Student: The target is the histidine-containing phosphotransfer protein from Myrtoideae.

Target sequence: MMDLINSFLRDGDNSMRDLADLLNARNVDFTKVTTAAHLIKGGGNSLGGCRVVAAARALINASFDQDKLRCETSHEWVVNEYYHFRDILRTLYQMERAVINNESRRRG

Starting minibinder: SKEIEKLKKKILELAQEFAEKYNKGGASPVIFRIIDRLDELIEEAKEEGDEDDEDLLKILKNFLKFVEELIKDNKEYAKSN

Predicted structure:
């Protein structure tokens, strides 16, 4: 679970950069936008991030329609929900570390 | 011991409510895994006669507070959406 959180956050941070670059390009590669958004949707589903999943779905739908303006709006929503979810996951990660550390001190 | 059991019961009640009503960004699978670890840790503390572990109490209080904050956050989100 902790490796899954770290893997998702690494992928998510990279996807935020990739989406910004893709949507800032002169010609938007909607296939790559869809791929980046699917990574967020899949990781969000696995970790219970229903809000970021909804945002990612909206971006995927906008990208399927090749609608750049909706992609830009949905991208803003994805960014906001991703970083909100990231803060939650980071806090939970630290709380689980505290439990594990107490276990180690008790056994050691 | 009584305070630890009260905190554990409240955390579980809120986590179950959260999963049913408010898991729109709350990472419920992670929350329940942490609860499972806490259950094991509490049982170990009982077996060792260390039912008043101050560090364990702090962990429980912090976790309870965070679950309460997640519920509040998702209630506000639900009102706006």

All structures and outcomes here come from computation, with none measured in an experiment.

What does A45->E do in the binder's second helix?

Tutor: It scores far below the starting sequence. A45 only grazes the target's R106, and with glutamate there is no reliable predicted complex. An acid near arginine sounds attractive, but the binder's E48, D50 and D53 already pair with R106, so another may crowd the site.

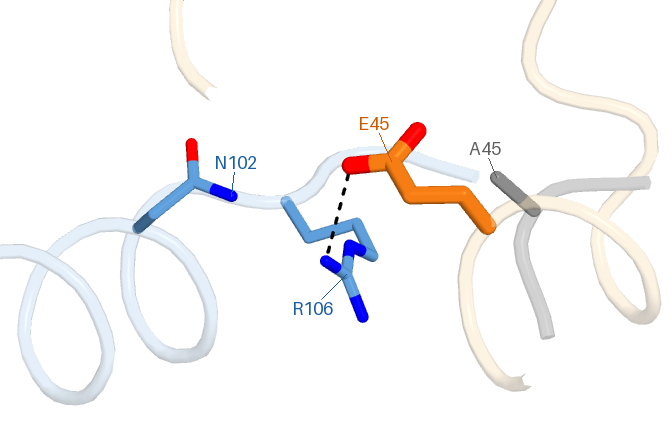
A45->E beside the target's N102 and R106, with the old side chain gray, the new one orange and target residues blue. These views use one predicted model apiece and draw its polar contacts as dashes; some don't hold up in repeat predictions, and the text doesn't count them.

Student: What about L38->Y, in the same helix?

Tutor: The calculation strongly disfavors it. L38 rests against the target's V99, a match of two aliphatic side chains, while the tyrosine design finds no dependable placement. A larger ring with a polar tip probably fits this space poorly.

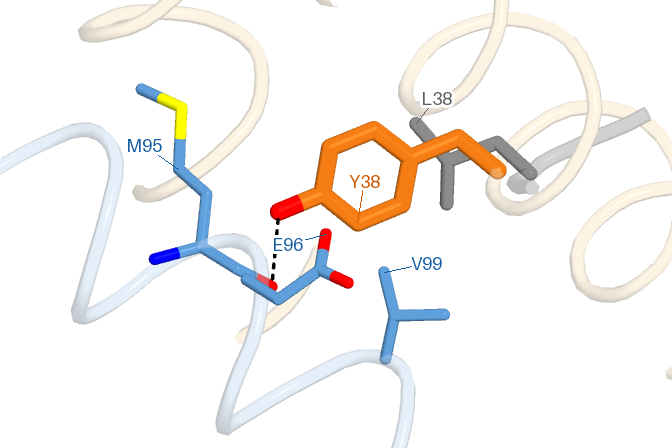
L38->Y with the target's M95, E96 and V99.

Student: And L64->A, in the binder's third helix?

Tutor: This design ranks higher and becomes the parent sequence. Neither leucine nor alanine makes lasting contact with the target, and elsewhere the binder's K24 stops packing against the target's R51. The contacts don't explain the gain, though the binder's helices may settle differently.

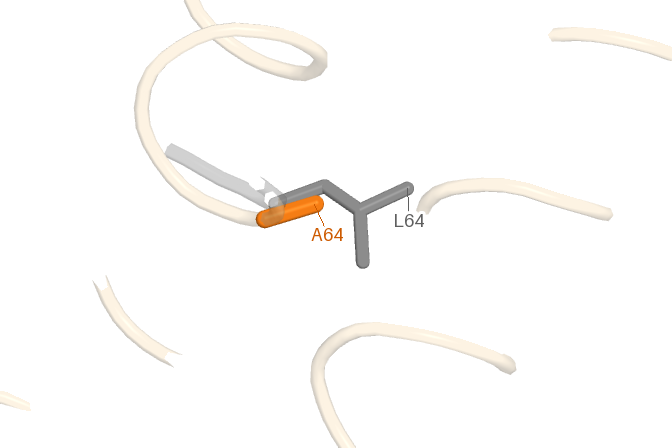
L64->A, with no target residue near enough to draw.

Student: How does Y77->F fare, near the end of that helix?

Tutor: It ranks far lower than the parent sequence. Tyrosine lies against the target's R51, and phenylalanine keeps that contact while also reaching the target's E81. These charged neighbors may prefer a ring with a polar group, although no hydrogen bond from the tyrosine is evident.

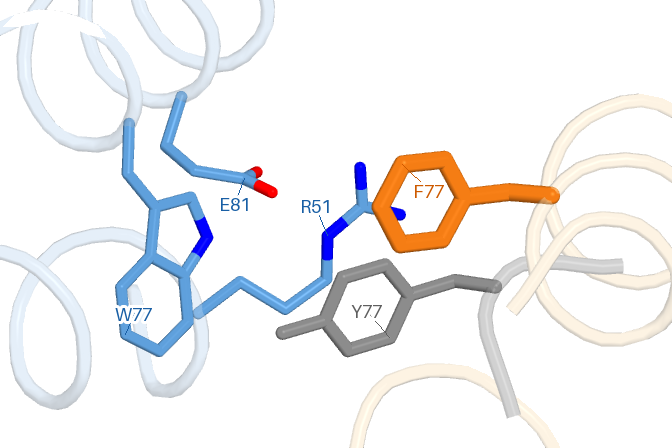
The binder's Y77->F with the target's R51, W77 and E81.

Student: What happens with I34->M, in the second helix?

Tutor: It scores below the parent sequence. I34 packs against the target's L92 and E96, whereas methionine trades L92 for M95. The binder's R37 also loses its packing on the target's E96 and I100, and the binder's L38 leaves the target's V99. The compact, branched isoleucine seems to seat this helix better.

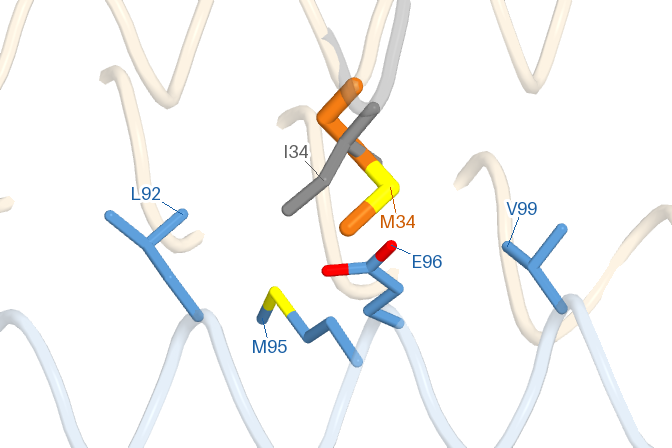
I34->M among the target's L92, M95, E96 and V99.

Student: Suppose that helix takes V30->Y and A45->W together.

Tutor: The pair is heavily disfavored. V30 nestles against the target's hydrophobic M1, I5 and L92, and A45 sits at the edge of the target's R106. With both enlarged, the prediction cannot place the binder with confidence. Crowding is plausible, but either mutation could be responsible.

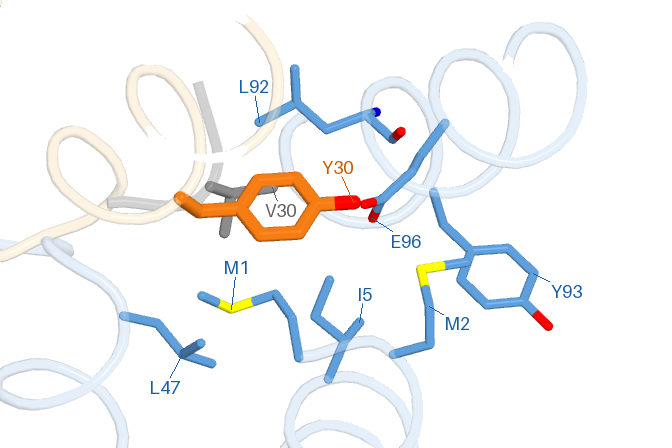
V30->Y laid onto the parent sequence's pose, with the target's M1, M2, I5, L47, L92, Y93 and E96.

Student: What about R33->M with R37->I, a helical turn apart?

Tutor: That design falls far below the parent sequence. R33 lies against the target's M1, while R37 forms salt bridges with the target's E96 and E103 and packs along E96, V99 and I100. No trustworthy complex emerges after the change. Removing positive charge opposite these acids is a likely cause, though this design cannot separate the mutations.

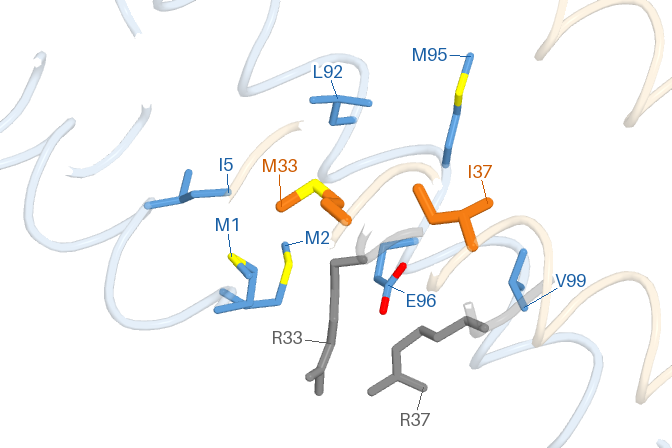
R33->M and R37->I with the target's M1, M2, I5, L92, M95, E96 and V99.

Student: And D50->E, in the loop after the second helix?

Tutor: It ranks lower. Both acids form a salt bridge with the target's R106, so the contacts alone don't account for the difference. The shorter aspartate may suit the loop's geometry better.

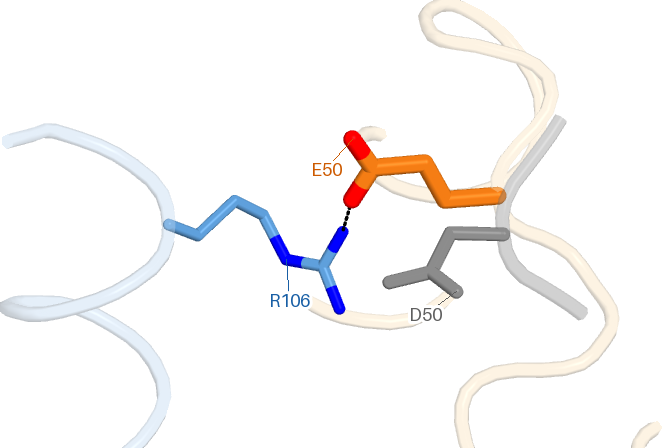
D50->E beside the target's R106.

Student: How does A45->E do now that the parent sequence carries L64->A?

Tutor: Again it scores far below the parent sequence. This time the glutamate packs against the target's R106, which alanine only brushes, but forms no salt bridge. Far away, the binder's D73 loses its hydrogen bond to the target's H84. The position appears to have little use for a longer, acidic side chain.

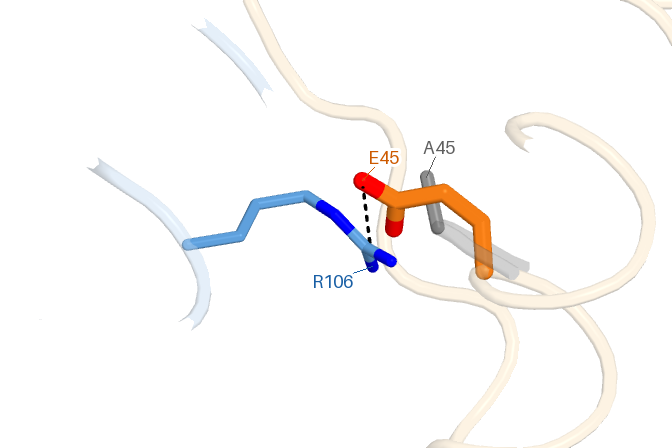
A45->E next to the target's R106.

Student: What does S28->I do, near the start of the second helix?

Tutor: The calculation disfavors it by a wide margin. Serine lightly touches the target's L47 and G48, while isoleucine has no persistent contact. The binder's P29 loses its packing on both, and the backbone hydrogen bond from the binder's A27 moves from G48 to L47. The binder's E40 gains a salt bridge with the target's R107, but the branched side chain probably unsettles the start of the helix.

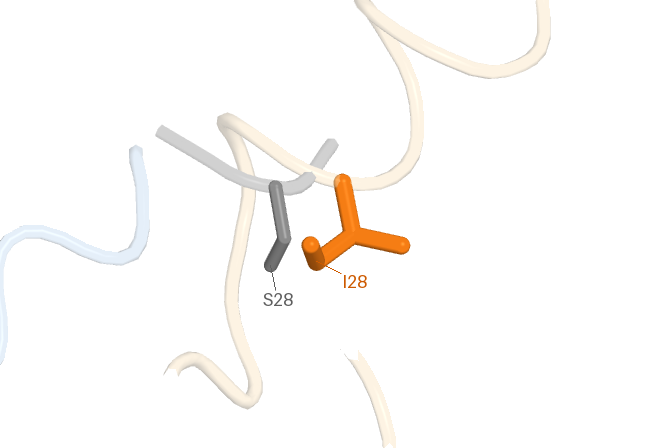
S28->I, with no target residue within drawing range.

Student: And Y77->W in the binder?

Tutor: It ranks lower, though the drop is smaller than with phenylalanine. Tryptophan packs against the target's R51 as tyrosine does, so the contacts leave the loss unexplained. Its ring NH might partly stand in for the hydroxyl.

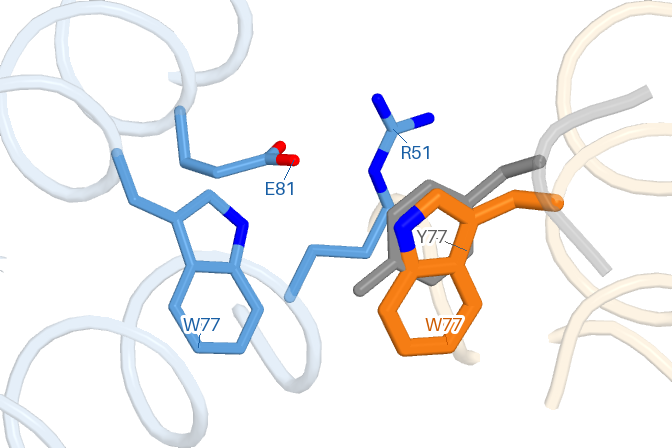
The binder's Y77->W with the target's R51, W77 and E81.

Student: What about R37->I alone?

Tutor: It scores far below the parent sequence, and no convincing complex is predicted. This mutation is therefore damaging even without R33->M. Isoleucine is hydrophobic enough for the target's V99 and I100, but cannot replace arginine's salt bridges to the target's E96 and E103.

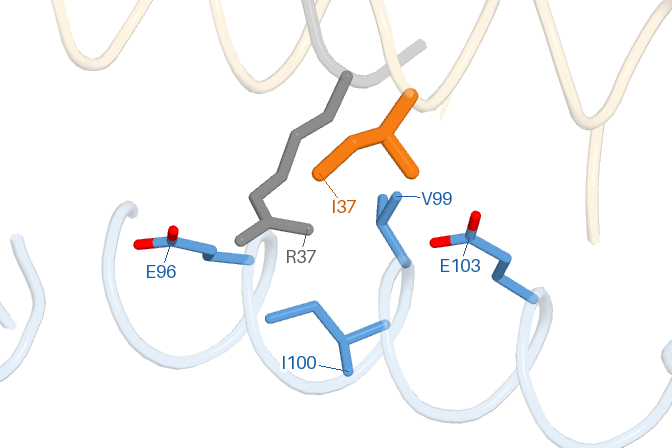
R37->I facing the target's E96, V99, I100 and E103.

Student: How do A27->L and P29->R fare together, where the second helix begins?

Tutor: They are favored, and this design becomes the parent sequence. The backbone hydrogen bond at position 27 switches from the target's G48 to L47. P29 packs on both of those, whereas R29 only skims the target's S46. The binder's N23 now packs on G48 and hydrogen-bonds to the backbone of L47 and G48, although the binder's I31 and R37 lose packing on the target's L92 and E96, respectively. Better backbone pairing may explain the gain, but neither mutation can be credited alone.

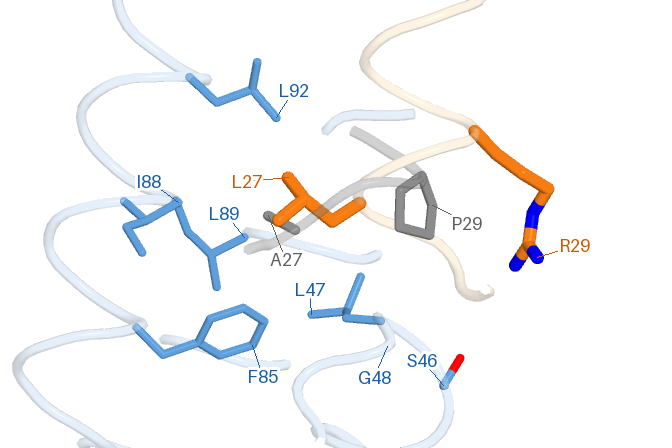
A27->L and P29->R with the target's S46, L47, G48, F85, I88, L89 and L92.

Student: What follows from L56->A, in the third helix?

Tutor: The design ranks far lower. Both side chains just graze the target's N102, but other contacts shift. The binder's G26, R37 and E40 lose polar links to the target's L47, E96 and R107, respectively. In exchange, the binder's R29, I31 and R33 gain contacts with the target's M1, L92 and E96. L56 may brace the binder's fold and so keep the interface aligned.

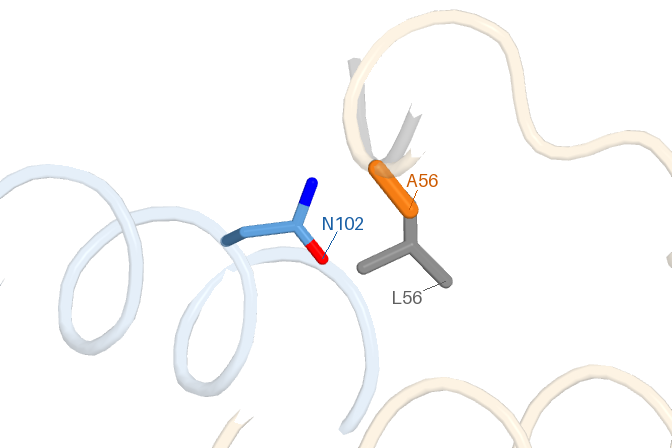
L56->A near the target's N102.

Student: And L27->M combined with Y77->H?

Tutor: It scores about level with the parent sequence, which stays in place. Methionine keeps the backbone hydrogen bond to the target's L47 and adds packing against its F85, I88, L89 and L92. Histidine lies against the target's R51 like tyrosine, and the binder's I31 and R37 pick up the target's L92 and V99. Both mutations could be neutral, or one could offset the other.

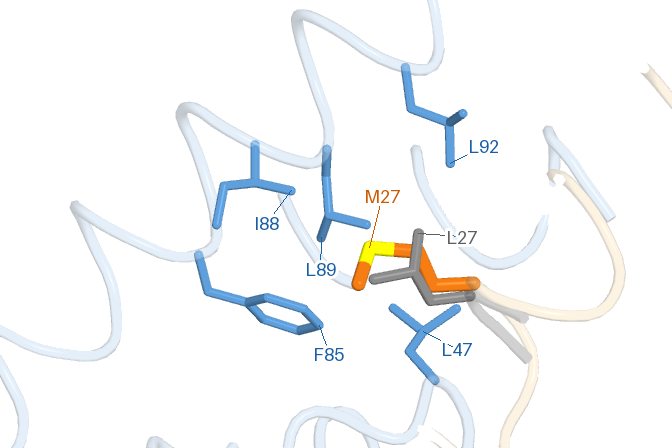
L27->M with the target's L47, F85, I88, L89 and L92.

Student: What about E44->G in the second helix with D50->T in the following loop?

Tutor: The calculation disfavors the pair. Glycine gives up the salt bridge to the target's R107, and threonine replaces the one to the target's R106 with a hydrogen bond. The binder's E48 stops packing on R106, and its E40 leaves R107 and sits near the target's like-charged E103. Poorer charge pairing probably matters, as may glycine's tendency to loosen helices, but each mutation's share is unknown.

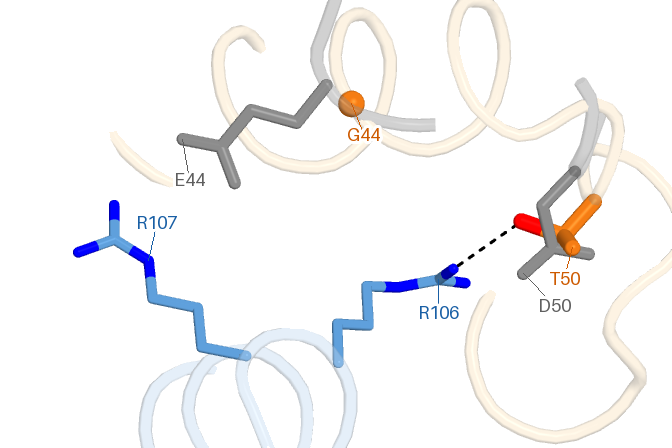
E44->G and D50->T with the target's R106 and R107.

Student: How do E48->N and D53->L do, on either side of that loop?

Tutor: They rank far lower. Both original acids form salt bridges with the target's R106, and E48 also packs against it. With neutral replacements, the binder's placement becomes uncertain. This suggests that the acidic cluster anchors the arginine, without showing which acid matters more.

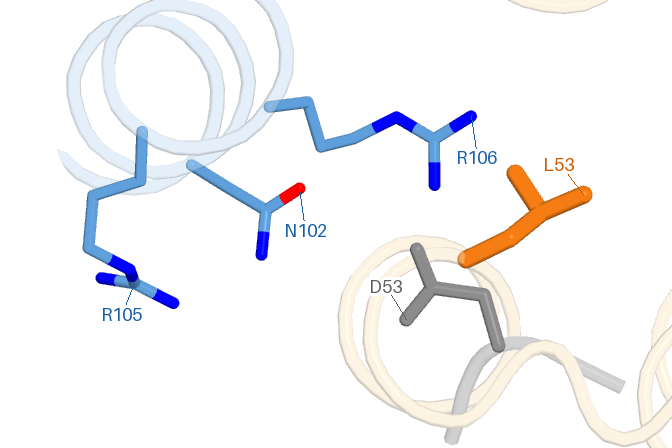
D53->L with the target's N102, R105 and R106.

Student: What does I4->Q do in the binder's first helix?

Tutor: It scores above the parent sequence and takes its place. Neither residue stays in contact with the target. Elsewhere, the binder's D55 gains a hydrogen bond to the target's N102, and the binder's R37 and F63 gain packing on the target's V99 and L92. The effect is presumably indirect, and how it arises is unclear.

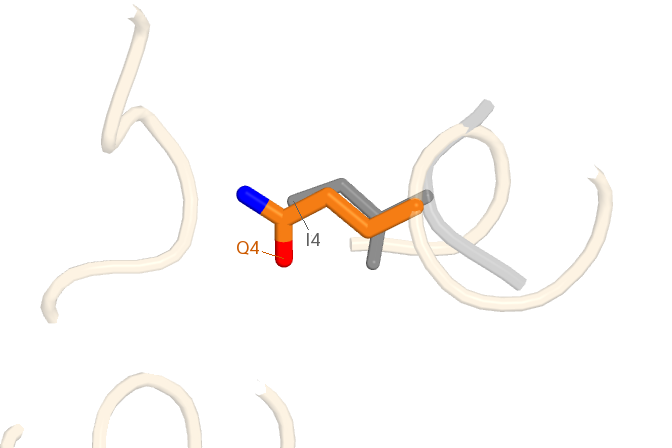
I4->Q, with no target residue close enough to show.

Student: And R37->V with E44->Y, both in the second helix?

Tutor: That combination is strongly disfavored. R37 bridges the target's E96 and E103 and packs on V99, while E44 pairs with the target's R107. Neither replacement carries a charge, and the complex is no longer confidently predicted. Losing R37 could be enough, judging from R37->I, but tyrosine may contribute too.

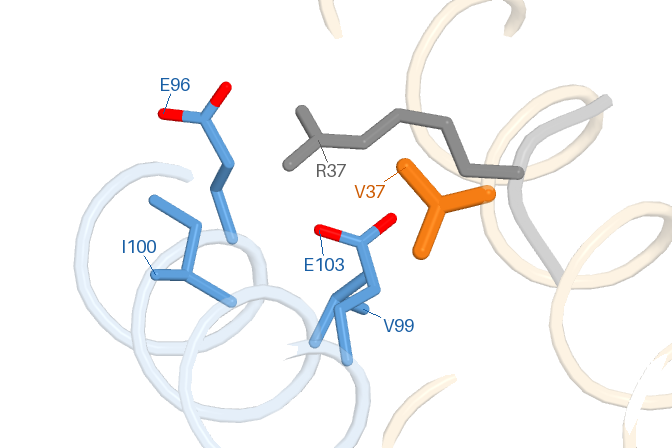
R37->V laid onto the parent sequence's pose, with the target's E96, V99, I100 and E103.

Student: Which design ranks highest overall?

Tutor: The one carrying I4->Q, A27->L, P29->R and L64->A. It scores far above the start and has a confidently predicted interface.

Final sequence: SKEQEKLKKKILELAQEFAEKYNKGGLSRVIFRIIDRLDELIEEAKEEGDEDDEDLLKILKNFAKFVEELIKDNKEYAKSN

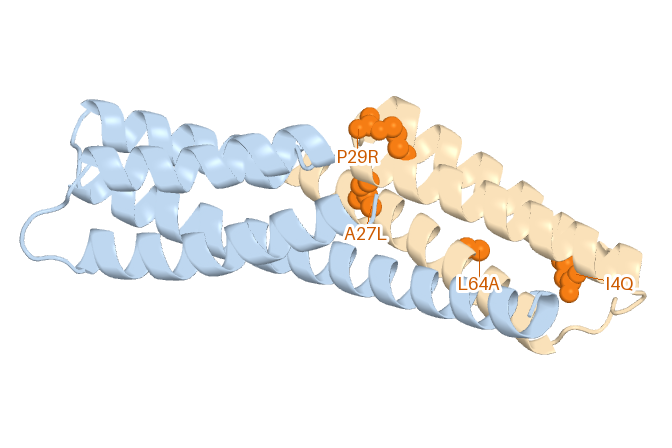
The final complex, with the target pale blue, the binder pale orange and side chains that differ from the start as orange spheres.

Student: So what does this target want from a binder?

Tutor: The predictions favor a hydrophobic center with matched charges around it. The binder's L27, V30, I34, L38, I59, F63 and F66 cover the target's patch around I88, L92, M95 and V99, with isoleucine preferred to methionine at 34 and leucine to tyrosine at 38. Alongside, the binder's N23, G26 and L27 hydrogen-bond to the target's backbone from S46 to G48.

The calculation also favors arginine at binder position 37, facing the target's E96 and E103. The binder's acidic E48, D50 and D53 meet the target's R106, and its E40 and E44 meet R107. The target's R51 takes the binder's D73 and a ring at 77, where tyrosine ranks above tryptophan and phenylalanine.

The predictions argue against removing those charges, putting glutamate at binder position 45 or 50, placing isoleucine at 28, or shrinking L56. They also reward changes outside the interface, at binder positions 4 and 64, so the supporting fold deserves attention too.